# Editing a minibinder against a four-helix bundle copper-binding protein

The target is a four-helix bundle copper-binding protein from Bacillus weihaiensis.

Target sequence: MYTKAYKEEWNVNHQQIQECIQACIEAMTASNACYSACLEEDHVKEMTECIKLDRECADICRVAITSMQTHSPFMMEICKLCADVCEACAKECDKHPHDHCRKCAEACYRCANLCRNMSA

Starting binder: DDDEERAAIRAMIRQIKRNIAELQRLLARYRQRQRDGDDSEAMKRLRRRAIRLLEAELAWNQELLREARAQL

This is the structural model for those sequences.
């Protein structure tokens, strides 16, 4: 027998959705900026994993934004994936001393947290 | 007004078509990256999840398109 608690766990209010959308926009923007900045670094080979994850993070954040805007039935699963990708990106960016990596990590950790709350 | 309603439905159809095109482009890119094989196992697992979810999202948008066209 279903309870009201299960339905309310799946119902996400408009405020929470908009906050998560904004966090995904900020992470996408920071990841794209970090991607470009990493390619300009003198030791670009050391930035290879960061570059890959910046690309993945930006791509998945864009999908998450659209899924939330359209109320996709897969919104929660996409947000869970987005949280995992953003966390991986943030952890990789944390390994590097550059300002663009720090800013990207901050945006991606926040995005991961809000996306996890959407999937809870 | 029926004319305004039809115009809104046509605008929705255009947006859904844009969503479908974007999902198709991303899927093609992700499938290629998965074939290239130079990623960690953790990244490959994340991309497999991504491909599955993108396929589901695409199918859902294709259903939305069919439904919107039926309202015209």
């Amino acid at each position: 027998m279903y309870t009201k608690a299960y339905k309310e766990e799946w119902n996400v209010n408009h405020q929470q959705i908009q906050e998560c959308i904004q966090a995904c926009i900020e992470a996408m923007t920071a990841s794209n900026a970090c991607y470009s900045a990493c390619l300009e670094e003198d030791h670009v080979k050391e930035m290879t994993e960061c570059i890959k994850l910046d690309r993945e993070c930006a791509d998945i954040c864009r999908v998450a934004i659209t899924s939330m805007q359209t109320h996709s039935p897969f919104m929660m699963e996409i947000c869970k994936l987005c949280a995992d990708v953003c966390e991986a990106c943030a952890k990789e960016c944390d390994k590097h001393p550059h300002d663009h990596c720090r800013k990207c990590a901050e945006a991606c950790y926040r995005c991961a947290n809000l996306c996890r709350n959407m999937s809870a | 007004d029926d004319d305004e309603e039809r115009a809104a439905i046509r605008a929705m159809i255009r947006q859904i078509k844009r969503n479908i095109a974007e999902l198709q482009r991303l899927l093609a890119r992700y499938r290629q990256r998965q074939r290239d094989g130079d990623d960690s196992e953790a990244m490959k697992r994340l991309r497999r999840r991504a491909i599955r979810l993108l396929e589901a999202e695409l199918a859902w948008n294709q259903e939305l398109l069919r439904e919107a066209r039926a309202q015209l």

All structures and binding outcomes here were predicted by computation, and none was measured experimentally.

## Round 1

The binder with D to Y at position 38 and R to D at position 47 was predicted to bind about as well as the starting design, which remained the incumbent, or best design so far. In the binder's loop, position 38 lost its backbone hydrogen bond to target K52. On helix 2, R47 had formed a salt bridge with target E56, whereas D47 set a like charge beside it. Neither original contact appeared essential.

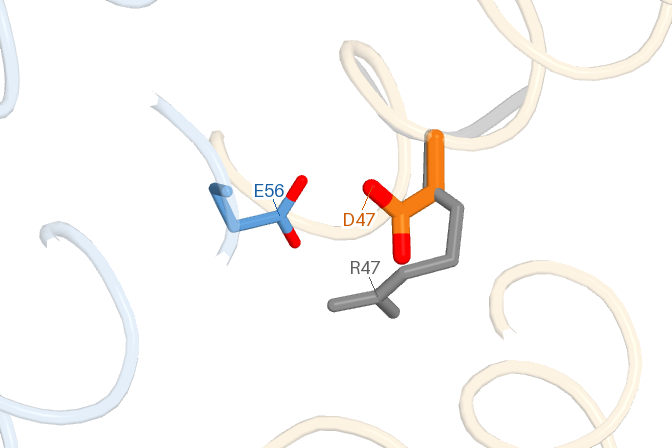
R to D at binder position 47, with the old side chain in gray, the new one in orange and target E56 in blue. In every panel, a dashed line is a polar contact in that particular model; only those that persist from model to model count as bonds in the text.

## Round 2

The predicted effect of R to M at position 49 and A to V at position 50 was to reduce binding greatly, and the incumbent stood. On helix 2, V50 pressed against target I60 and L81, which alanine had only grazed. M49 still lay against target L81 but, being uncharged, lost the salt bridge to target D84. Either the missing bridge or crowding by the branched valine could have been responsible.

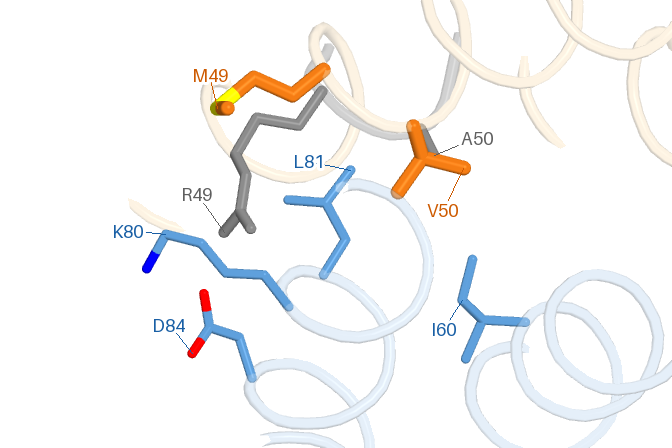
R to M at position 49 and A to V at position 50, with target I60, K80, L81 and D84.

## Round 3

With L to Q at position 54 and W to H at position 60, predicted binding came out weaker than for the incumbent, so both were dropped. Q54 kept leucine's contact with target V63 but brought a polar amide to a nonpolar partner. W60 had spread across target T70, S72, P73 and F74, while the smaller histidine reached only P73. Both helix 2 edits plausibly sacrificed hydrophobic burial.

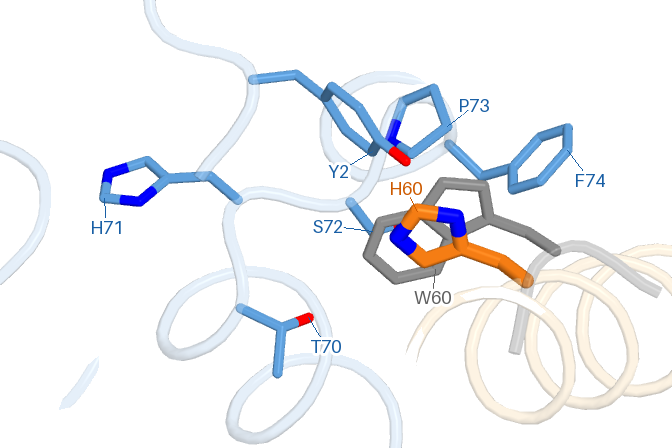
W to H at position 60, with target T70, S72, P73 and F74.

## Round 4

Judged against the incumbent, the variant with R to F at position 47 and E to D at position 57 had a looser predicted hold and was set aside. F47 made no lasting contact with the target. On helix 2, D57 preserved glutamate's hydrogen bond to target S72 and contact with I78, and added target F74. Losing the salt bridge at position 47 had been tolerated in round 1, so suspicion fell on the aromatic ring or the shorter acid, which favors helices less.

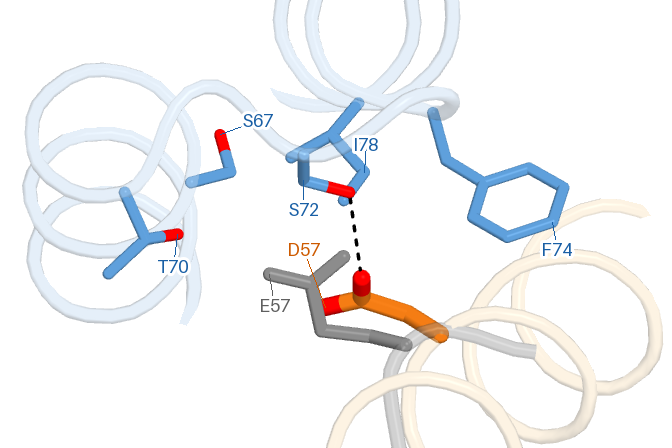
E to D at position 57, with target S72, F74 and I78.

## Round 5

Compared with the incumbent, Y to F at position 30 and M to L at position 43 gave stronger predicted binding, and this variant became the incumbent. On helix 1, F30 gave up tyrosine's hydrogen bond to target E56 but kept the ring against target D59 and I60. On helix 2, L43 rested on target K52 and E56, where methionine had met L53 and E56. Burying a ring without a hydroxyl may have been easier, although leucine could equally have supplied the gain.

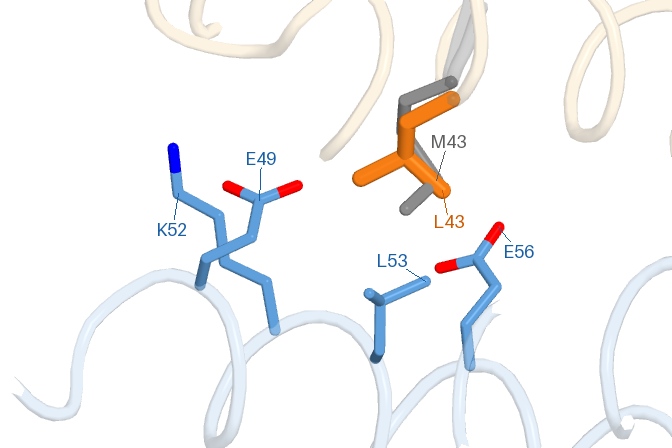
M to L at position 43, with target K52, L53 and E56.

## Round 6

Following F to L at position 30 and L to F at position 53, the complex showed impaired binding in the model, and the incumbent was kept. L30 only brushed the target surface that the ring had covered. On helix 2, F53 retained target E77 and I78 but lost L81. Position 30 seemed to need a ring's breadth and position 53 a leucine's shape, though their effects could not be separated.

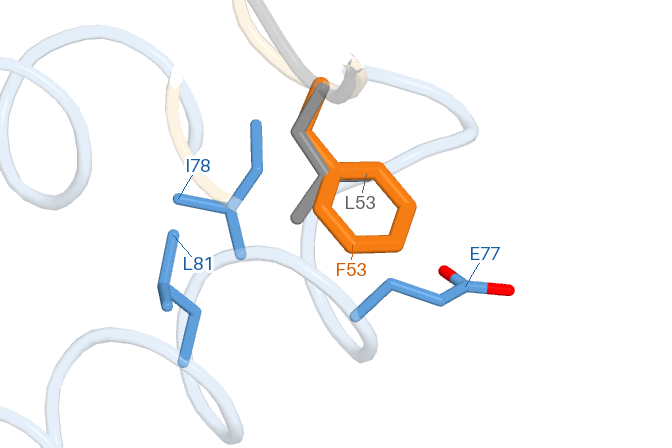
L to F at position 53, with target E77, I78 and L81.

## Round 7

The variant with A to K at position 56 and E to R at position 63 was predicted to be about as effective a binder as the incumbent, which stayed. K56 lay against target F74 just as alanine had, presumably through the nonpolar part of its side chain. Position 63, further along helix 2, did not engage the target with either charge.

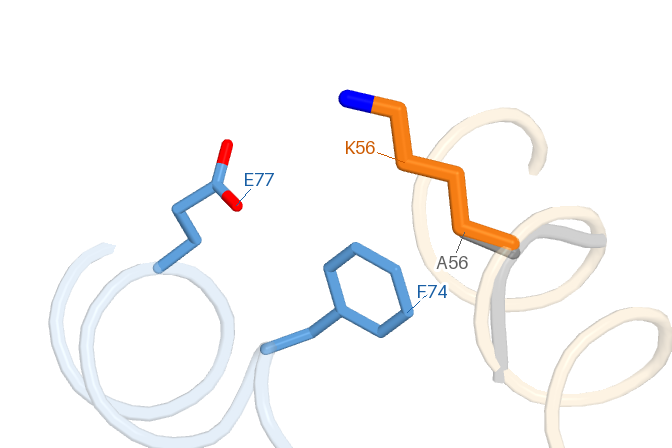
A to K at position 56, with target F74 and E77.

## Round 8

The computed effect of D to S at position 39 and N to H at position 61 was to improve binding, making this variant the incumbent. In the loop, S39 gave up aspartate's salt bridge and packing with target K52. On helix 2, H61 grazed target T70, where asparagine had made no consistent contact. Elsewhere, binder L26 gained target R62 and binder F30 gained target E56. The edited residues' own contacts did not explain the improvement.

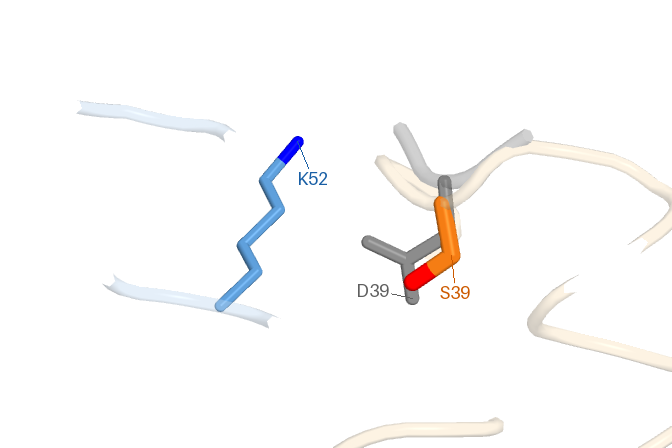
D to S at position 39, with target K52.

## Round 9

With L to F at position 46 and A to K at position 56, predicted binding came out about equal to that of the incumbent, which was retained. On helix 2, L46 had touched target L81 and V85, whereas F46 met D84, V85 and A88. K56 again sat against target F74. The ring seemed to trade one patch of hydrophobic contact for another.

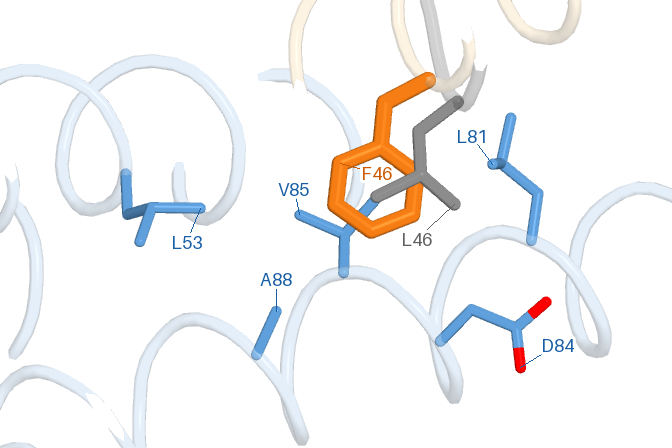
L to F at position 46, with target L81, D84, V85 and A88.

## Round 10

With L to F at position 46 and A to H at position 68, the modelled hold was neither firmer nor looser than the incumbent's, and neither edit was adopted. F46 again left target L81 for D84 and A88 while keeping V85. Position 68, near the end of helix 2, stayed out of the interface as either residue, so this was a more direct sign that position 46 accepted both side chains.

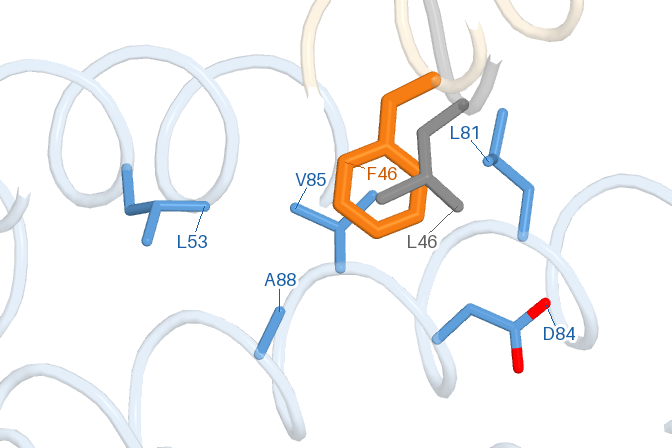
L to F at position 46, with target L81, D84, V85 and A88.

## Round 11

Against the incumbent, D to R at position 38 and L to F at position 46 were predicted to be roughly equivalent, so the incumbent remained. F46 repeated its shift toward target A88. R38 preserved the hydrogen bond to target K52 despite the reversed charge, probably because that bond used the binder's backbone.

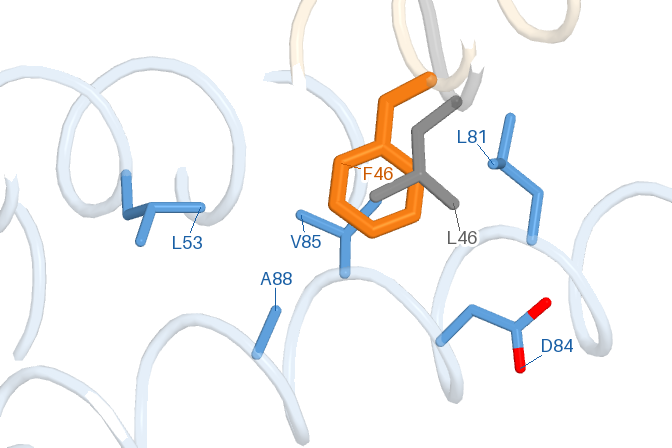
L to F at position 46, with target L81, D84, V85 and A88.

## Round 12

Following L to E at position 26 and R to H at position 33, predicted binding was impaired, and both helix 1 edits were discarded. E26 formed a salt bridge with target R62 and touched V63, but lost leucine's contact with D59. H33 lay against target R55 and hydrogen-bonded to E56, replacing arginine's salt bridges to E56 and D59. Binder R29 also lost its bridge to target D59. The new ion pair apparently could not compensate for leaving this acidic patch poorly matched.

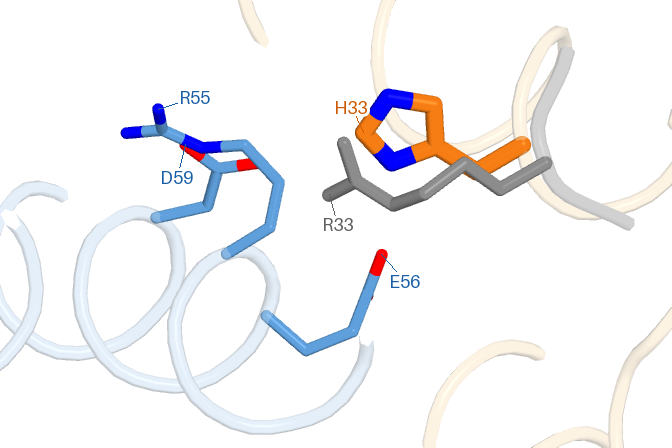
R to H at position 33, with target R55, E56 and D59.

## Round 13

The variant with R to W at position 47 and E to Q at position 57 was predicted to be a far weaker binder than the incumbent and was rejected. W47 exchanged the salt bridge for packing against target L53, E56 and V85, while Q57 kept the hydrogen bond to target S72. The bulky indole may have disturbed the fit, or position 57 may have needed glutamate itself. As in round 4, both positions changed together, leaving the cause open.

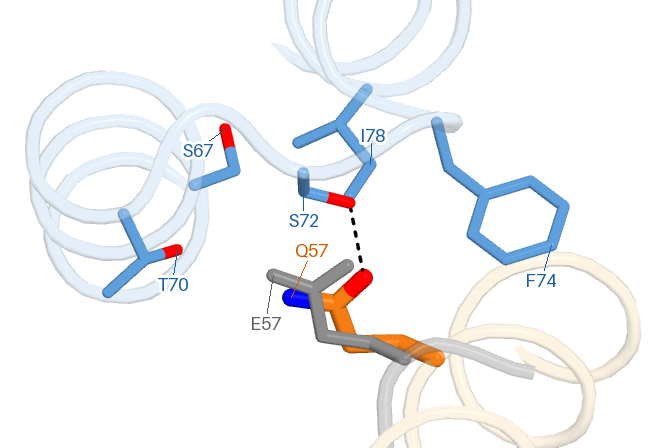
E to Q at position 57, with target S72, F74 and I78.

## Round 14

The predicted effect of D to R at position 38 and A to K at position 56 was essentially nil, leaving the incumbent in place. The backbone hydrogen bond from position 38 to target K52 persisted, as did the contact between position 56 and target F74. Added positive charge that found no acidic partner seemed to bring nothing.

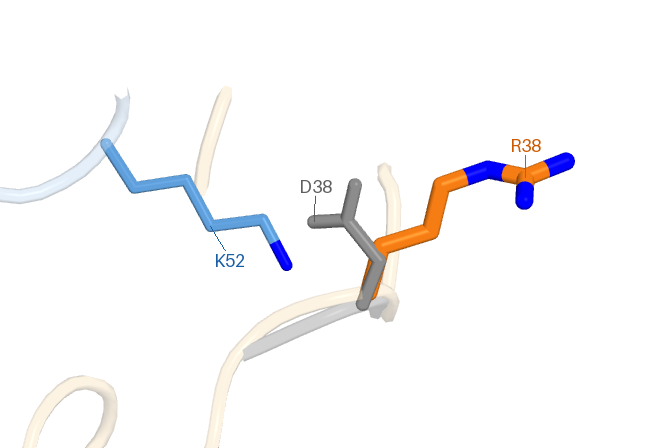
D to R at position 38, with target K52.

## Round 15

With R to K at position 33 and L to W at position 43, modelled binding came out far weaker, and the incumbent held. K33 remained positive but lost the salt bridges to target E56 and D59, only skimming E56. Arginine's longer, forked side chain was probably better at spanning those acids. W43 extended beyond target E56 to L53, V85 and A88, but binder L46 lost target V85, suggesting that the tryptophan crowded its neighbor.

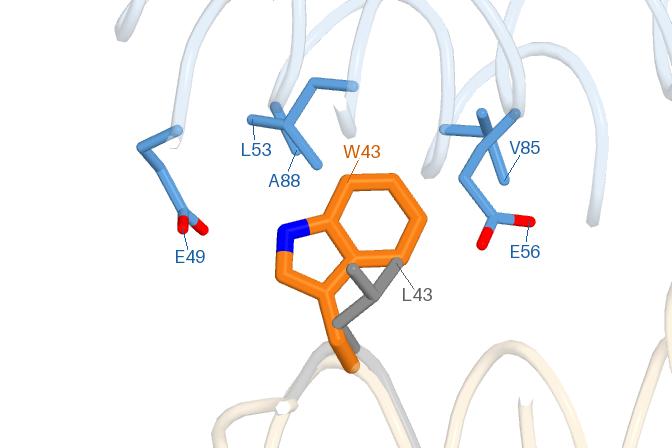
L to W at position 43, with target L53, E56, V85 and A88.

## Round 16

Judged against the incumbent, the variant with L to F at both positions 26 and 53 had a looser predicted hold and was not kept. F26 added target V63 to leucine's contacts with D59 and R62, but binder F30 lost target I60. F53 again failed to touch target L81. Its presence here and in round 6 cast suspicion on it, although F26 may also have displaced the neighboring ring.

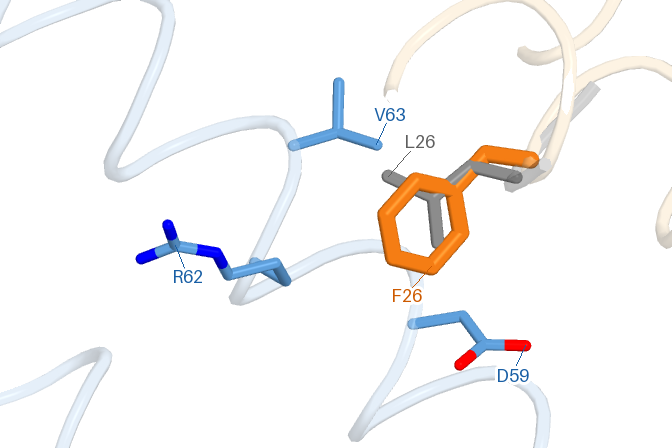
L to F at position 26, with target D59, R62 and V63.

## Round 17

Compared with the incumbent, E to R at position 4 and A to K at position 56 gave about the same computed binding, and neither was carried forward. Position 4, at the start of helix 1, had no stable target contact before or after. K56 once more matched alanine's contact with target F74, supporting the view that this site was permissive.

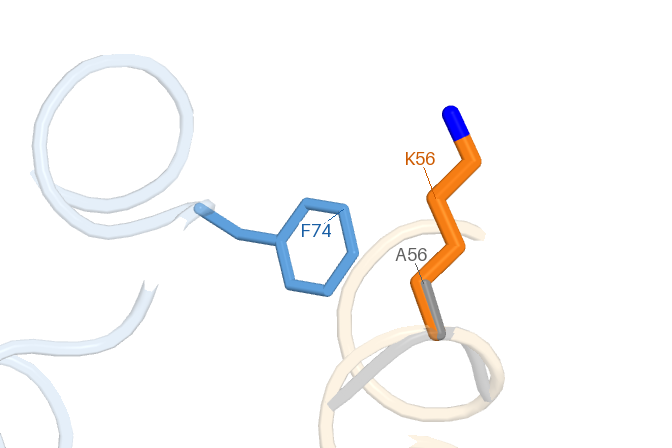
A to K at position 56, with target F74.

## Round 18

Following R to N at position 29 and A to K at position 56, predicted binding was essentially unchanged, as was the incumbent. On helix 1, N29 replaced arginine's salt bridge to target D59 with a hydrogen bond, and K56 stayed against target F74. A neutral donor appeared sufficient, perhaps because binder R33 still supplied a charge for that acid.

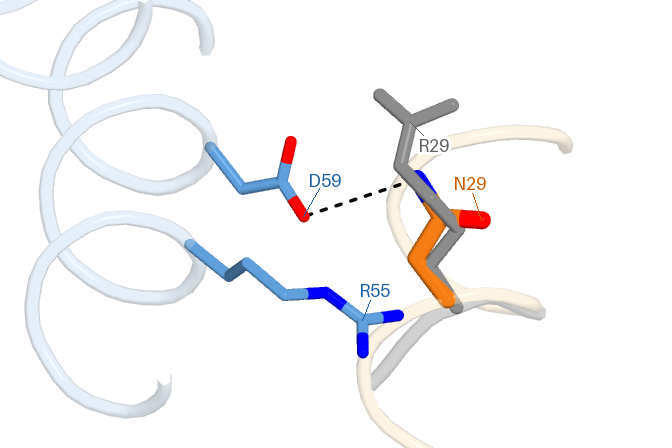
R to N at position 29, with target R55 and D59.

## Round 19

The variant with Q to A at position 32 and R to S at position 47 was predicted to bind about as well as the incumbent and did not replace it. Position 32 on helix 1 engaged the target as neither residue. S47 hydrogen-bonded to target E56 in place of the salt bridge. Together with round 1, this suggested that position 47 did not require a positive charge.

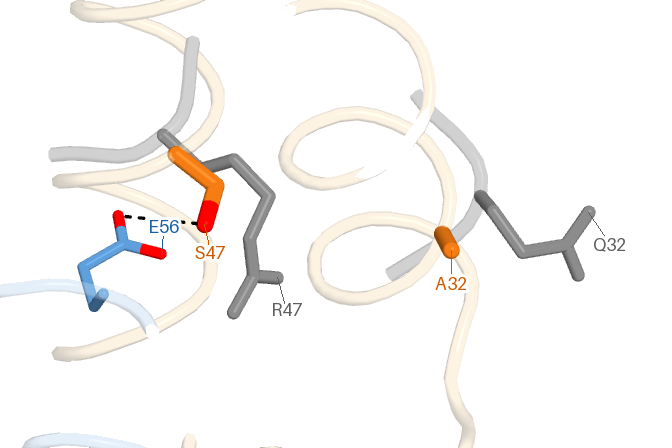
R to S at position 47 and Q to A at position 32, with target E56.

## The final design

The best design came from round 8 and was predicted to bind more strongly than the start, with a confidently modelled interface. It carried Y to F at position 30, D to S at position 39, M to L at position 43 and N to H at position 61.

Final binder: DDDEERAAIRAMIRQIKRNIAELQRLLARFRQRQRDGDSSEALKRLRRRAIRLLEAELAWHQELLREARAQL

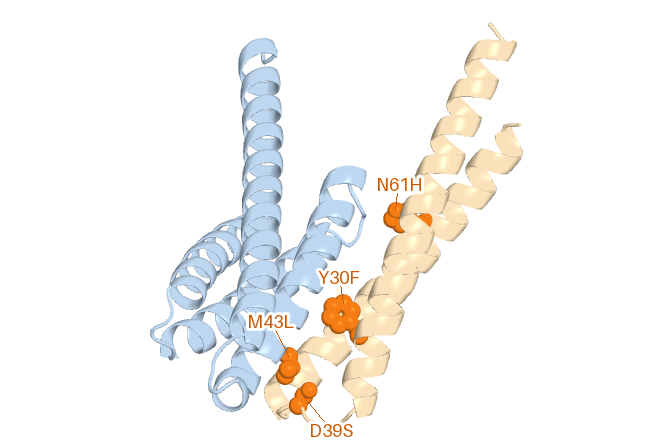
The final complex, with the target in pale blue, the binder in pale orange and side chains that differ from the start as orange spheres.

## What this target wants

Because edits came in pairs, individual preferences are inferences. On binder helix 1, the predictions favor leucine at position 26 against target D59 and R62, phenylalanine at 30 over target I60, and arginine at 33 bridging target E56 and D59.

On helix 2, they favor leucines at 43, 53 and 54 against target E56, I78 and V63 respectively, and leucine or phenylalanine at 46 against target V85. They also favor arginine at 49 for target D84, a small residue at 50, glutamate at 57 for target S72, and tryptophan at 60 across target T70 to P73. S39 and H61 were favored together, for unclear reasons.

Binder positions 4, 29, 32, 38, 56, 63 and 68 tolerated the substitutions tried, and position 47 accepted aspartate or serine. The predictions argue against tryptophan at 43, aromatic rings at 47 or 53, smaller side chains at 30 or 60, and removing the salt bridges at 33 or 49. Extra contact from a bulkier residue was not, in itself, a sign of stronger predicted binding.